Nanobody design against a nuclear transport factor 2 family protein

The target is a nuclear transport factor 2 family protein from a Planococcus species.

Target sequence: MAIMKTRDFFEQVNQAFLDNDTSFIKENVTEDVVWTMAGEGVIRGKTAFVEFMEKMGMGDDRDGTLTIDNIITEGPQTAVIGKMTGTMEGTMKTYLYCDIYLLDEQQNGKIKELTSFVTEMKE

Starting nanobody, numbered sequentially along the chain: QVQLVESGGGLVQPGGSLRLSCAASGFKLREHGMSWVRQAPGEGFEWVSSIGVDGTKDDGDSAKGRFTTSRDDAKNTLYLQMSNLQPEDTGVYYCATPPHRRFFPGFASWGQGTQVTVSS

The two are predicted to dock like this:
Amino acid sequence: MAIMKTRDFFEQVNQAFLDNDTSFIKENVTEDVVWTMAGEGVIRGKTAFVEFMEKMGMGDDRDGTLTIDNIITEGPQTAVIGKMTGTMEGTMKTYLYCDIYLLDEQQNGKIKELTSFVTEMKE
Amino acid sequence: QVQLVESGGGLVQPGGSLRLSCAASGFKLREHGMSWVRQAPGEGFEWVSSIGVDGTKDDGDSAKGRFTTSRDDAKNTLYLQMSNLQPEDTGVYYCATPPHRRFFPGFASWGQGTQVTVSS
Repeated sequence: MAIMKTRDFFEQVNQAFLDNDTSFIKENVTEDVVWTMAGEGVIRGKTAFVEFMEKMGMGDDRDGTLTIDNIITEGPQTAVIGKMTGTMEGTMKTYLYCDIYLLDEQQNGKIKELTSFVTEMKE
Repeated sequence: QVQLVESGGGLVQPGGSLRLSCAASGFKLREHGMSWVRQAPGEGFEWVSSIGVDGTKDDGDSAKGRFTTSRDDAKNTLYLQMSNLQPEDTGVYYCATPPHRRFFPGFASWGQGTQVTVSS
């Protein structure tokens, strides 16, 4: 049975990243989750995923935003496309992102894979 | 442009020491959380240590008691002092800074890495 996740679920995931809410992520990823940062590297397993989220998210809690512009779903895969803003050196920077989720139908739609593409928008 | 350049890696015997450097340009190091991350051959990334904007340090289990993260704001440089190195510490070491609140997916600035090899 295909598990469909709504826009609200992906907004909750994004909010968990913004809030550093590791409890939500722990409940919604598989033990063997794989996170691929395209062009950079790979994080393997729930423990490492949560640790990176927690430890690498030590940035300033300024006026950043994280929005969803579009969602494209094919079977168990969902591409979430949007923008993130944040301030660096007094300048607001905007990034385009595409997060591709693969959901595990046998684990009630927990995230099994996440592949992230990010690029900075230049004016 | 934001750039991070790691250096100071090399070949060392077990029990040895190295100091890694990460020179930053295009932004002020002290205004961001900074992390050291490593990747062993054939493995995924492992978080090593972090230093927050306020100077608060957090070390991973593999680093506790052996590695010290520090920064020099005047030189805009992050350091990792490693001691009592073991073969399990072999890998490429990166410094990284996530943009602010959202750590994932994939928009941290990363250096090119510096190789640390611990071999007898």

Every structure here, and every gain, loss or neutral effect, is a computational estimate rather than a measurement.

Candidate 1 carries H100F in CDR3 and is predicted to perform better against the target than the starting design. The histidine lay against target T87, while the phenylalanine meets target M56 in a shifted pose, plausibly a better match of nonpolar groups. Binder V2, F45 and R101 gain contacts with target M88, I43 and M58, respectively, and binder W110 leaves target M56. H100F is kept.

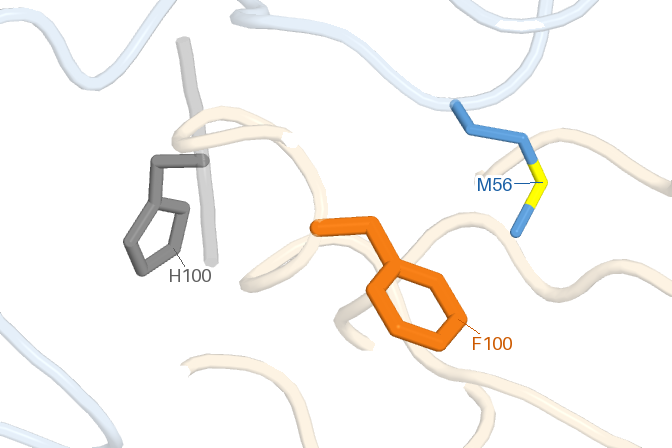
H100F beside target M56, with the old side chain gray, the new one orange and the target's residues blue. Each close-up shows one of several predicted models, with close polar atoms joined by dashes; a bond that most other predictions lack is treated as absent in the text.

Candidate 2 adds R101K and G106R in CDR3 and is expected to bind more strongly than the best design so far. Binder residue 101 moves from target M58 to the acidic loop residues D60 and D61. Where glycine only grazed target Y95, R106 lies against target F17, W35, S116 and V118 and forms a salt bridge with D99. Arginine suits a site with aromatic walls and an acid, though neither mutation is tested alone here. The pose shifts again: binder F100 leaves target M56, and binder K28 gains a backbone hydrogen bond to target E89. Both mutations are kept.

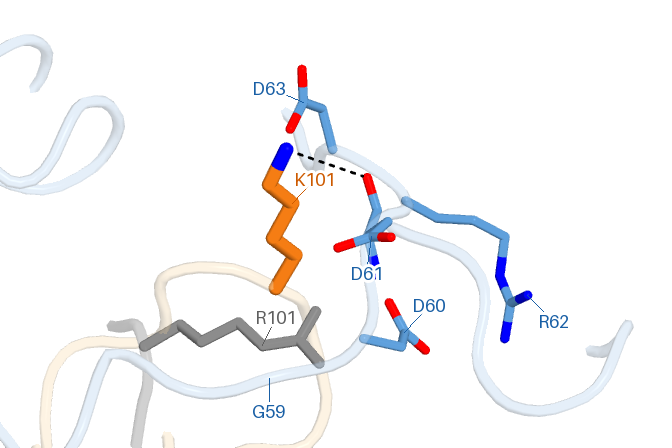
R101K with the target loop from G59 to D63.

Candidate 3 combines F27M in CDR1 with R102L, P105E and F107W in CDR3. With these, predicted binding weakens sharply. Binder F27 had touched target M88, and binder R102 target L18, while P105 and F107 sat on largely hydrophobic patches. A charge at 105 or extra bulk at 107 may fit poorly, but no reliable pose emerges to explain the loss. None is kept.

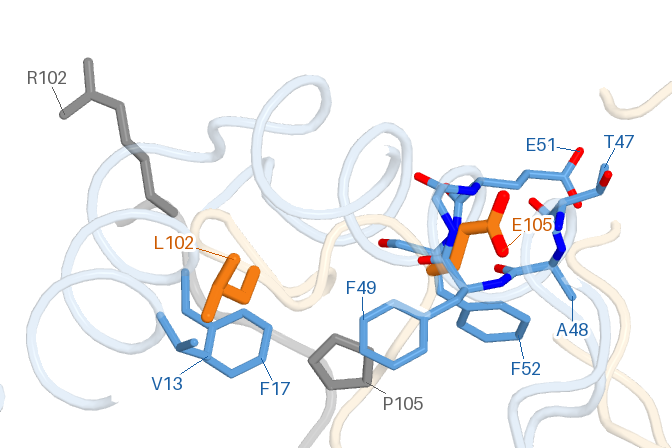
R102L and P105E with target V13, F17 and T47 through F52.

Candidate 4, F104Q in CDR3, is predicted to bind about as well as the best design so far. Glutamine rests on target F17 as phenylalanine did, suggesting that the ring is dispensable. Binder H32 gains a hydrogen bond to target R62, and binder F100 loses target T85. The mutation is not carried forward.

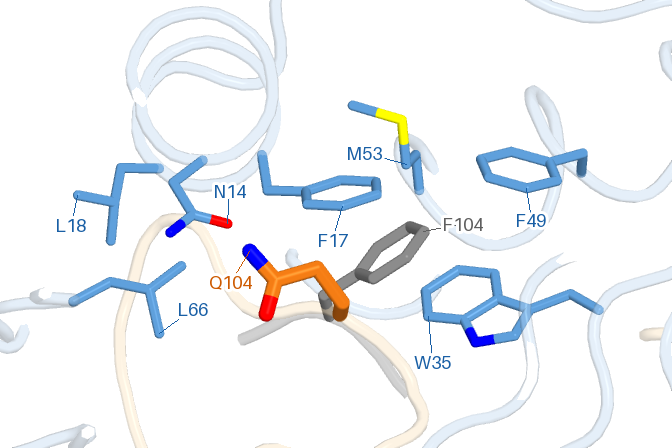
F104Q among target residues including N14, F17, L18 and W35.

Candidate 5, with P105G and R106P in CDR3, is computed to perform far worse than the best design so far. Binder P105 had covered target W35, M37 and F52, and R106 had reached target D99. Neither replacement holds a steady contact. The pose shifts, and CDR1 loses contacts with target M88 and E89. Binder R102 takes over the salt bridge to target D99, so that bridge alone seems insufficient. Both mutations are dropped.

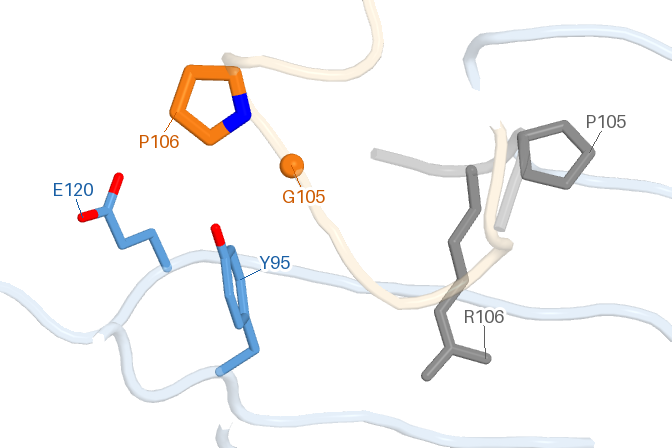
P105G and R106P with target Y95 and E120.

Candidate 6, R106M alone, is expected to show weaker binding than the best design so far. Methionine settles on target M37, giving up the D99 salt bridge and the packing on target F17, W35, S116 and V118. A long nonpolar chain apparently cannot stand in for arginine's charged, flat tip. R106 stays.

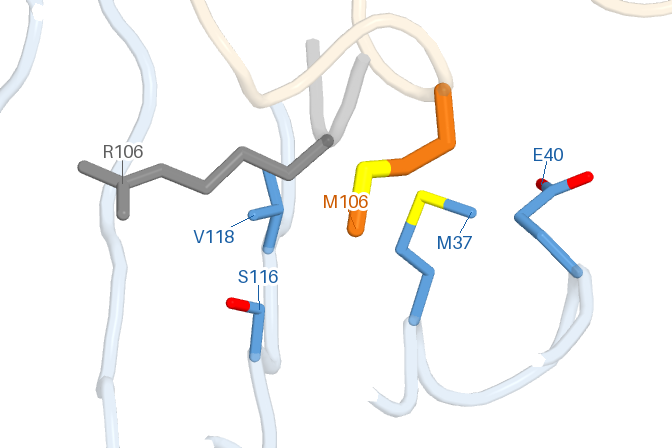
R106M with target M37, E40, S116 and V118.

Candidate 7 brings K28T and H32Y in CDR1 and F100L and P105G in CDR3. With them, modelled binding falls steeply. Both CDR1 positions keep their hydrogen bonds to target E89. Binder F100 had spanned target M84 through T87, K93 and Y95, of which leucine retains only G86 and Y95. Binder G105 merely brushes target F52 and M56, and the pose shifts. Thinner CDR3 packing is the likelier cause, though no mutation is isolated. All are discarded.

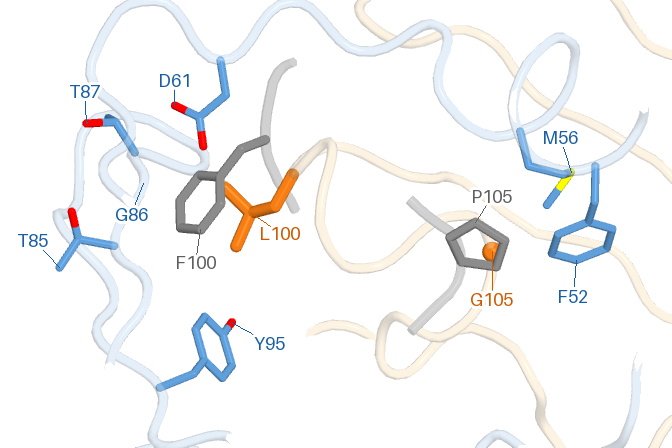
F100L and P105G with target residues including F52, M56, G86 and Y95.

Candidate 8 pairs F100M with F107L in CDR3. All told, it is predicted to bind far more weakly than the best design so far. Binder M100 touches only target D61 and G86, and binder L107 keeps target M84, Y95 and V118 but loses L66 and Y97. Both replacements are hydrophobic, so the breadth of one or both rings probably matters. The phenylalanines stay.

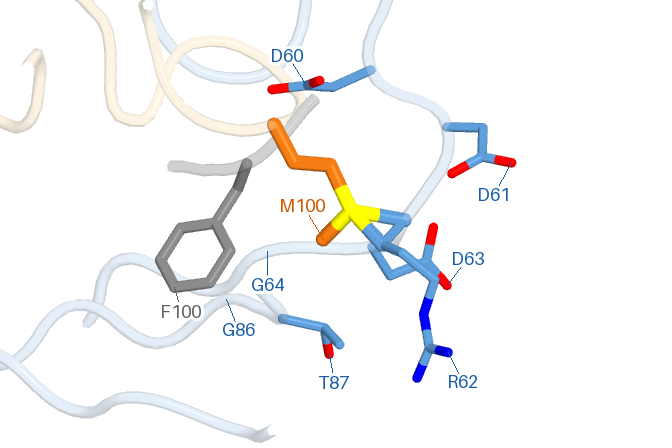
F100M with target D60 through G64, G86 and T87.

Candidate 9, with P98L and F103Y in CDR3, is predicted to fare much worse than the best design so far. Binder P98 had no stable contact, and F103 only skimmed target M56 and G57. The variant cannot be placed on the target with confidence, so contacts do not explain the loss, although removing a proline could alter the loop's shape. Neither mutation is kept.

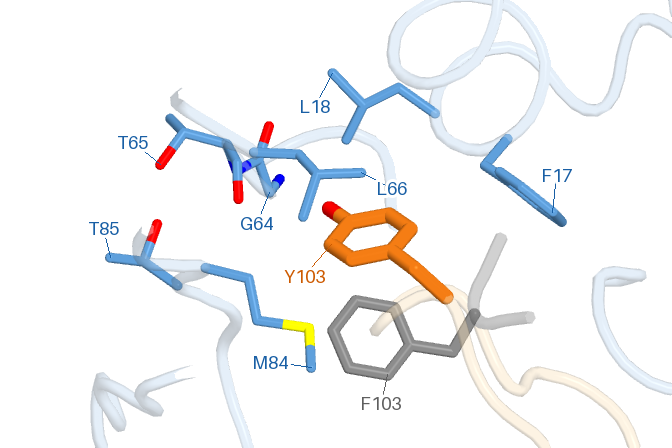
F103Y with target residues including F17, L18, L66 and M84.

Candidate 10, F104G in CDR3, is expected to show stronger binding than the best design so far. Glycine gives up target F17 and lies lightly against M56 and G57. Meanwhile binder R102 gains a hydrogen bond to the backbone of target G59, and binder F103 reaches target L18. Since glutamine was neutral here, the benefit may come from the room or backbone freedom that glycine gives its neighbors. F104G is kept.

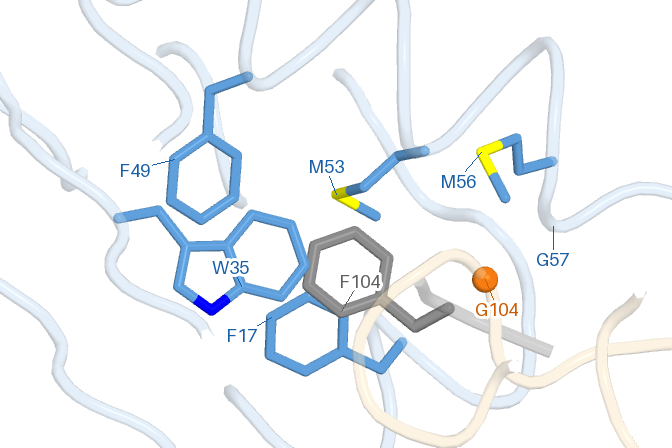
F104G with target residues including F17, W35, M56 and G57.

Candidate 11 has H32E in CDR1 and P105M in CDR3. With this pair, predicted binding weakens. Binder E32 still touches target M88 but loses the hydrogen bond to E89, a fellow acid that may repel it. Binder M105 trades target W35 for I43, which binder F45 no longer contacts, and it lacks proline's rigidity. Either could be responsible, and both are dropped.

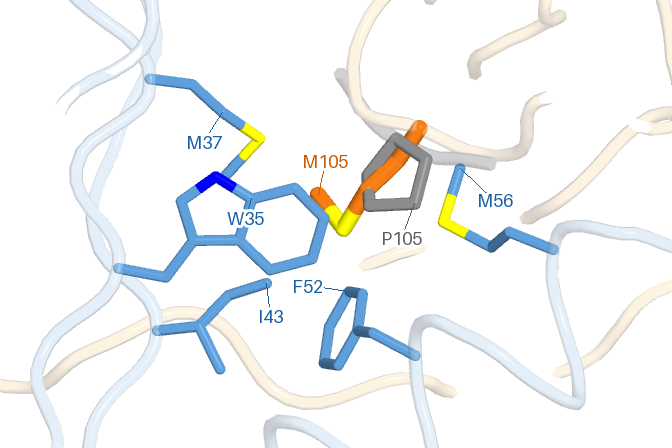
P105M with target W35, M37, I43, F52 and M56.

Candidate 12, with K101Q and R102K in CDR3, is modelled as binding more weakly than the best design so far. Binder residue 101 leaves target D61 for G57 and G59, hydrogen bonding to the G57 backbone. Binder residue 102 loses its bond to target G59 and turns toward L18. Removing a positive charge beside the acidic loop may contribute. Neither mutation is retained.

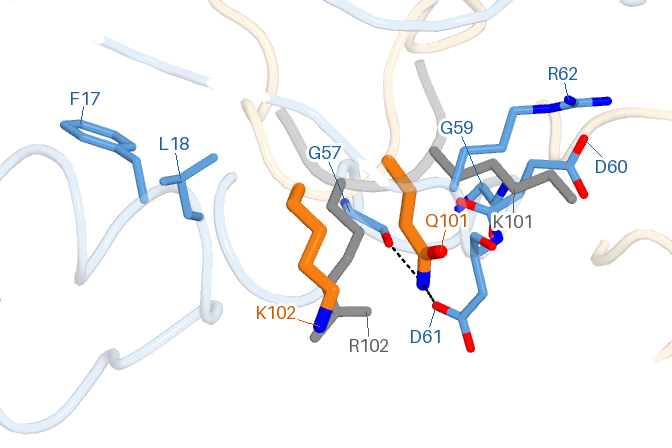
K101Q and R102K with target residues including L18, G57, G59 and D61.

Candidate 13 combines S35R in CDR1 with P99D, R102I and F107H in CDR3. With these, computed binding weakens greatly. Previously binder S35 touched target M56, binder P99 target Y95, and binder R102 target G59, while F107 covered the patch around target Y97. Charged or polar groups may suit the nonpolar sites badly, but without a dependable pose this is conjecture. The set is discarded.

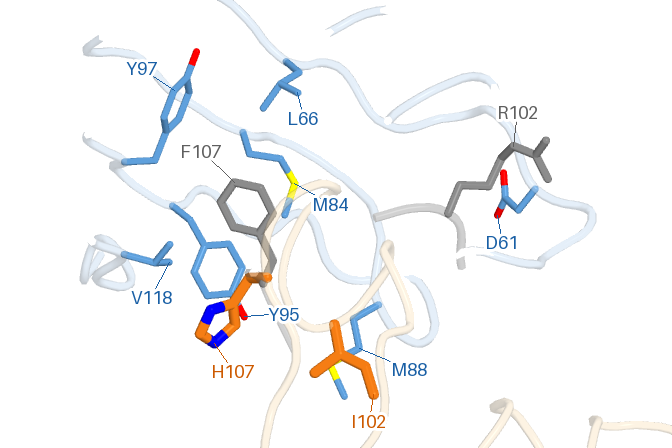
R102I and F107H with target residues including D61, L66, M84, Y95 and Y97.

Candidate 14 carries S35N in CDR1 and P99L, F100L and P105L in CDR3, and is expected to bind more weakly than the best design so far. Binder positions 35 and 105 keep their partners, while L99 moves from target Y95 to M88 and L100 loses target T87 and M88. Binder H32 also loses target M88 and E89. The leucines may disturb the fit around this target loop, and none of the mutations is kept.

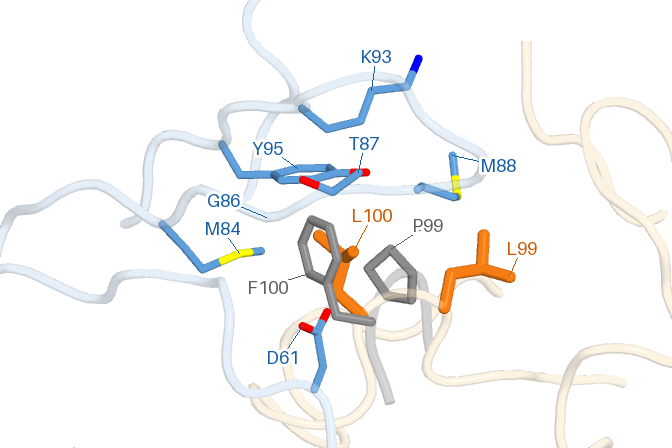
P99L and F100L with target residues including M84, T87, M88 and Y95.

Candidate 15 is S50E in CDR2. With it, predicted binding drops markedly. Serine hydrogen bonded to the backbone of target K55, whereas glutamate forms a salt bridge with that lysine and touches target M58. However, binder D58 stops packing against target K55, and binder H32 and R102 lose their hydrogen bonds to target E89 and G59. The new charge pair seems to cost more than it brings. S50 stays.

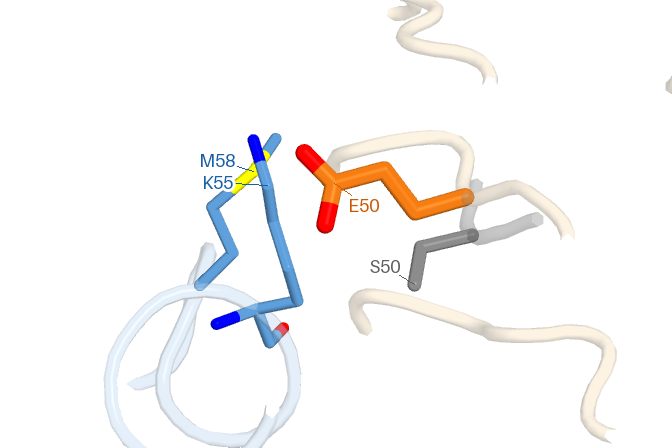
S50E with target K55 and M58.

Candidate 16 joins D58N in CDR2 with F100W in CDR3. All told, it is predicted to bind more weakly than the best design so far. Neutral asparagine forfeits the salt bridge to target K55. Tryptophan reaches target R62 and bonds to the T87 backbone, but leaves M84, G86 and Y95. Either loss could account for the result, and neither mutation is kept.

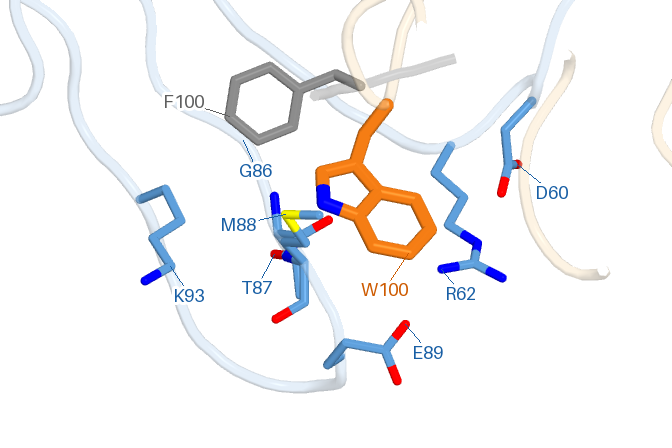
F100W with target residues including R62, G86, T87 and M88.

Candidate 17 carries K28T and G33Y in CDR1, V53K in CDR2 and R102G in CDR3. Against the target, it is predicted to perform better than the best design so far. Binder T28 keeps the backbone hydrogen bond to target E89 and adds another. Positions 33 and 53 previously had no steady partner. Now binder Y33 lies on target M58 and bonds to the K55 backbone, as binder S50 no longer does, and binder K53 meets the acidic target D60. Binder residue 102 exchanges its bond to target G59 for a backbone-to-backbone bond with G57, and binder E31 is no longer close to the like charge of target E89. Any of these may help, and all four mutations are kept.

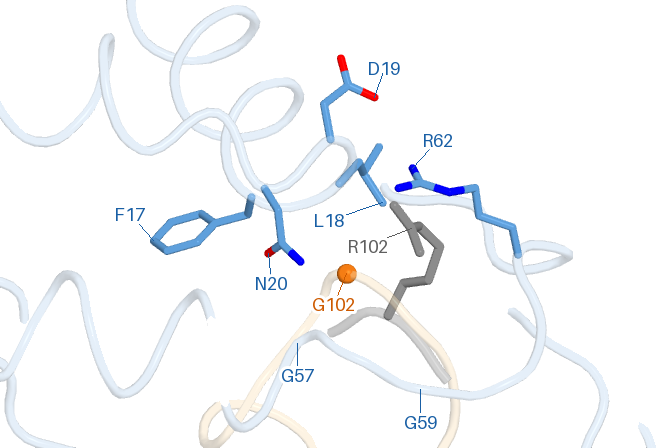
R102G with target residues including L18, G57, G59 and R62.

Candidate 17 is the overall best. It carries K28T, G33Y, V53K, H100F, R101K, R102G, F104G and G106R, has a confidently modelled interface, and is predicted to bind far better than the starting design.

Final sequence: QVQLVESGGGLVQPGGSLRLSCAASGFTLREHYMSWVRQAPGEGFEWVSSIGKDGTKDDGDSAKGRFTTSRDDAKNTLYLQMSNLQPEDTGVYYCATPPFKGFGPRFASWGQGTQVTVSS

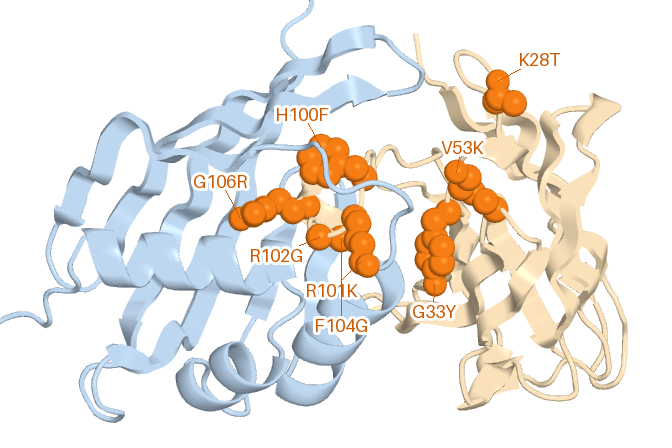
The final complex, with the target pale blue, the binder pale orange and the side chains that differ from the start as orange spheres.

The predictions favor a binder whose CDR3 carries much of the interface. They prefer arginine at 106, reaching past target F17 and W35 to D99. They also favor phenylalanines at 100 and 107 on the surface around target M84, and proline at 105 against target W35, M37 and F52, though these preferences rest mostly on combined mutations. Glycine at 104, and possibly at 102, suits backbone pairing with target M56 and G57, with binder K101 alongside the acidic loop.

Around this core, the favored design offers hydrogen bonds from T28 and H32 to target E89, Y33 and D58 to hold target K55, and K53 beside target D60. Its hydrophobic framework residues V37, F45 and W47, never varied, cover target F52. The predictions disfavor glutamate at binder position 50 and methionine at 106. Less certainly, they argue against replacing the phenylalanines at 100 and 107, removing the CDR3 prolines, or placing an acid at 32.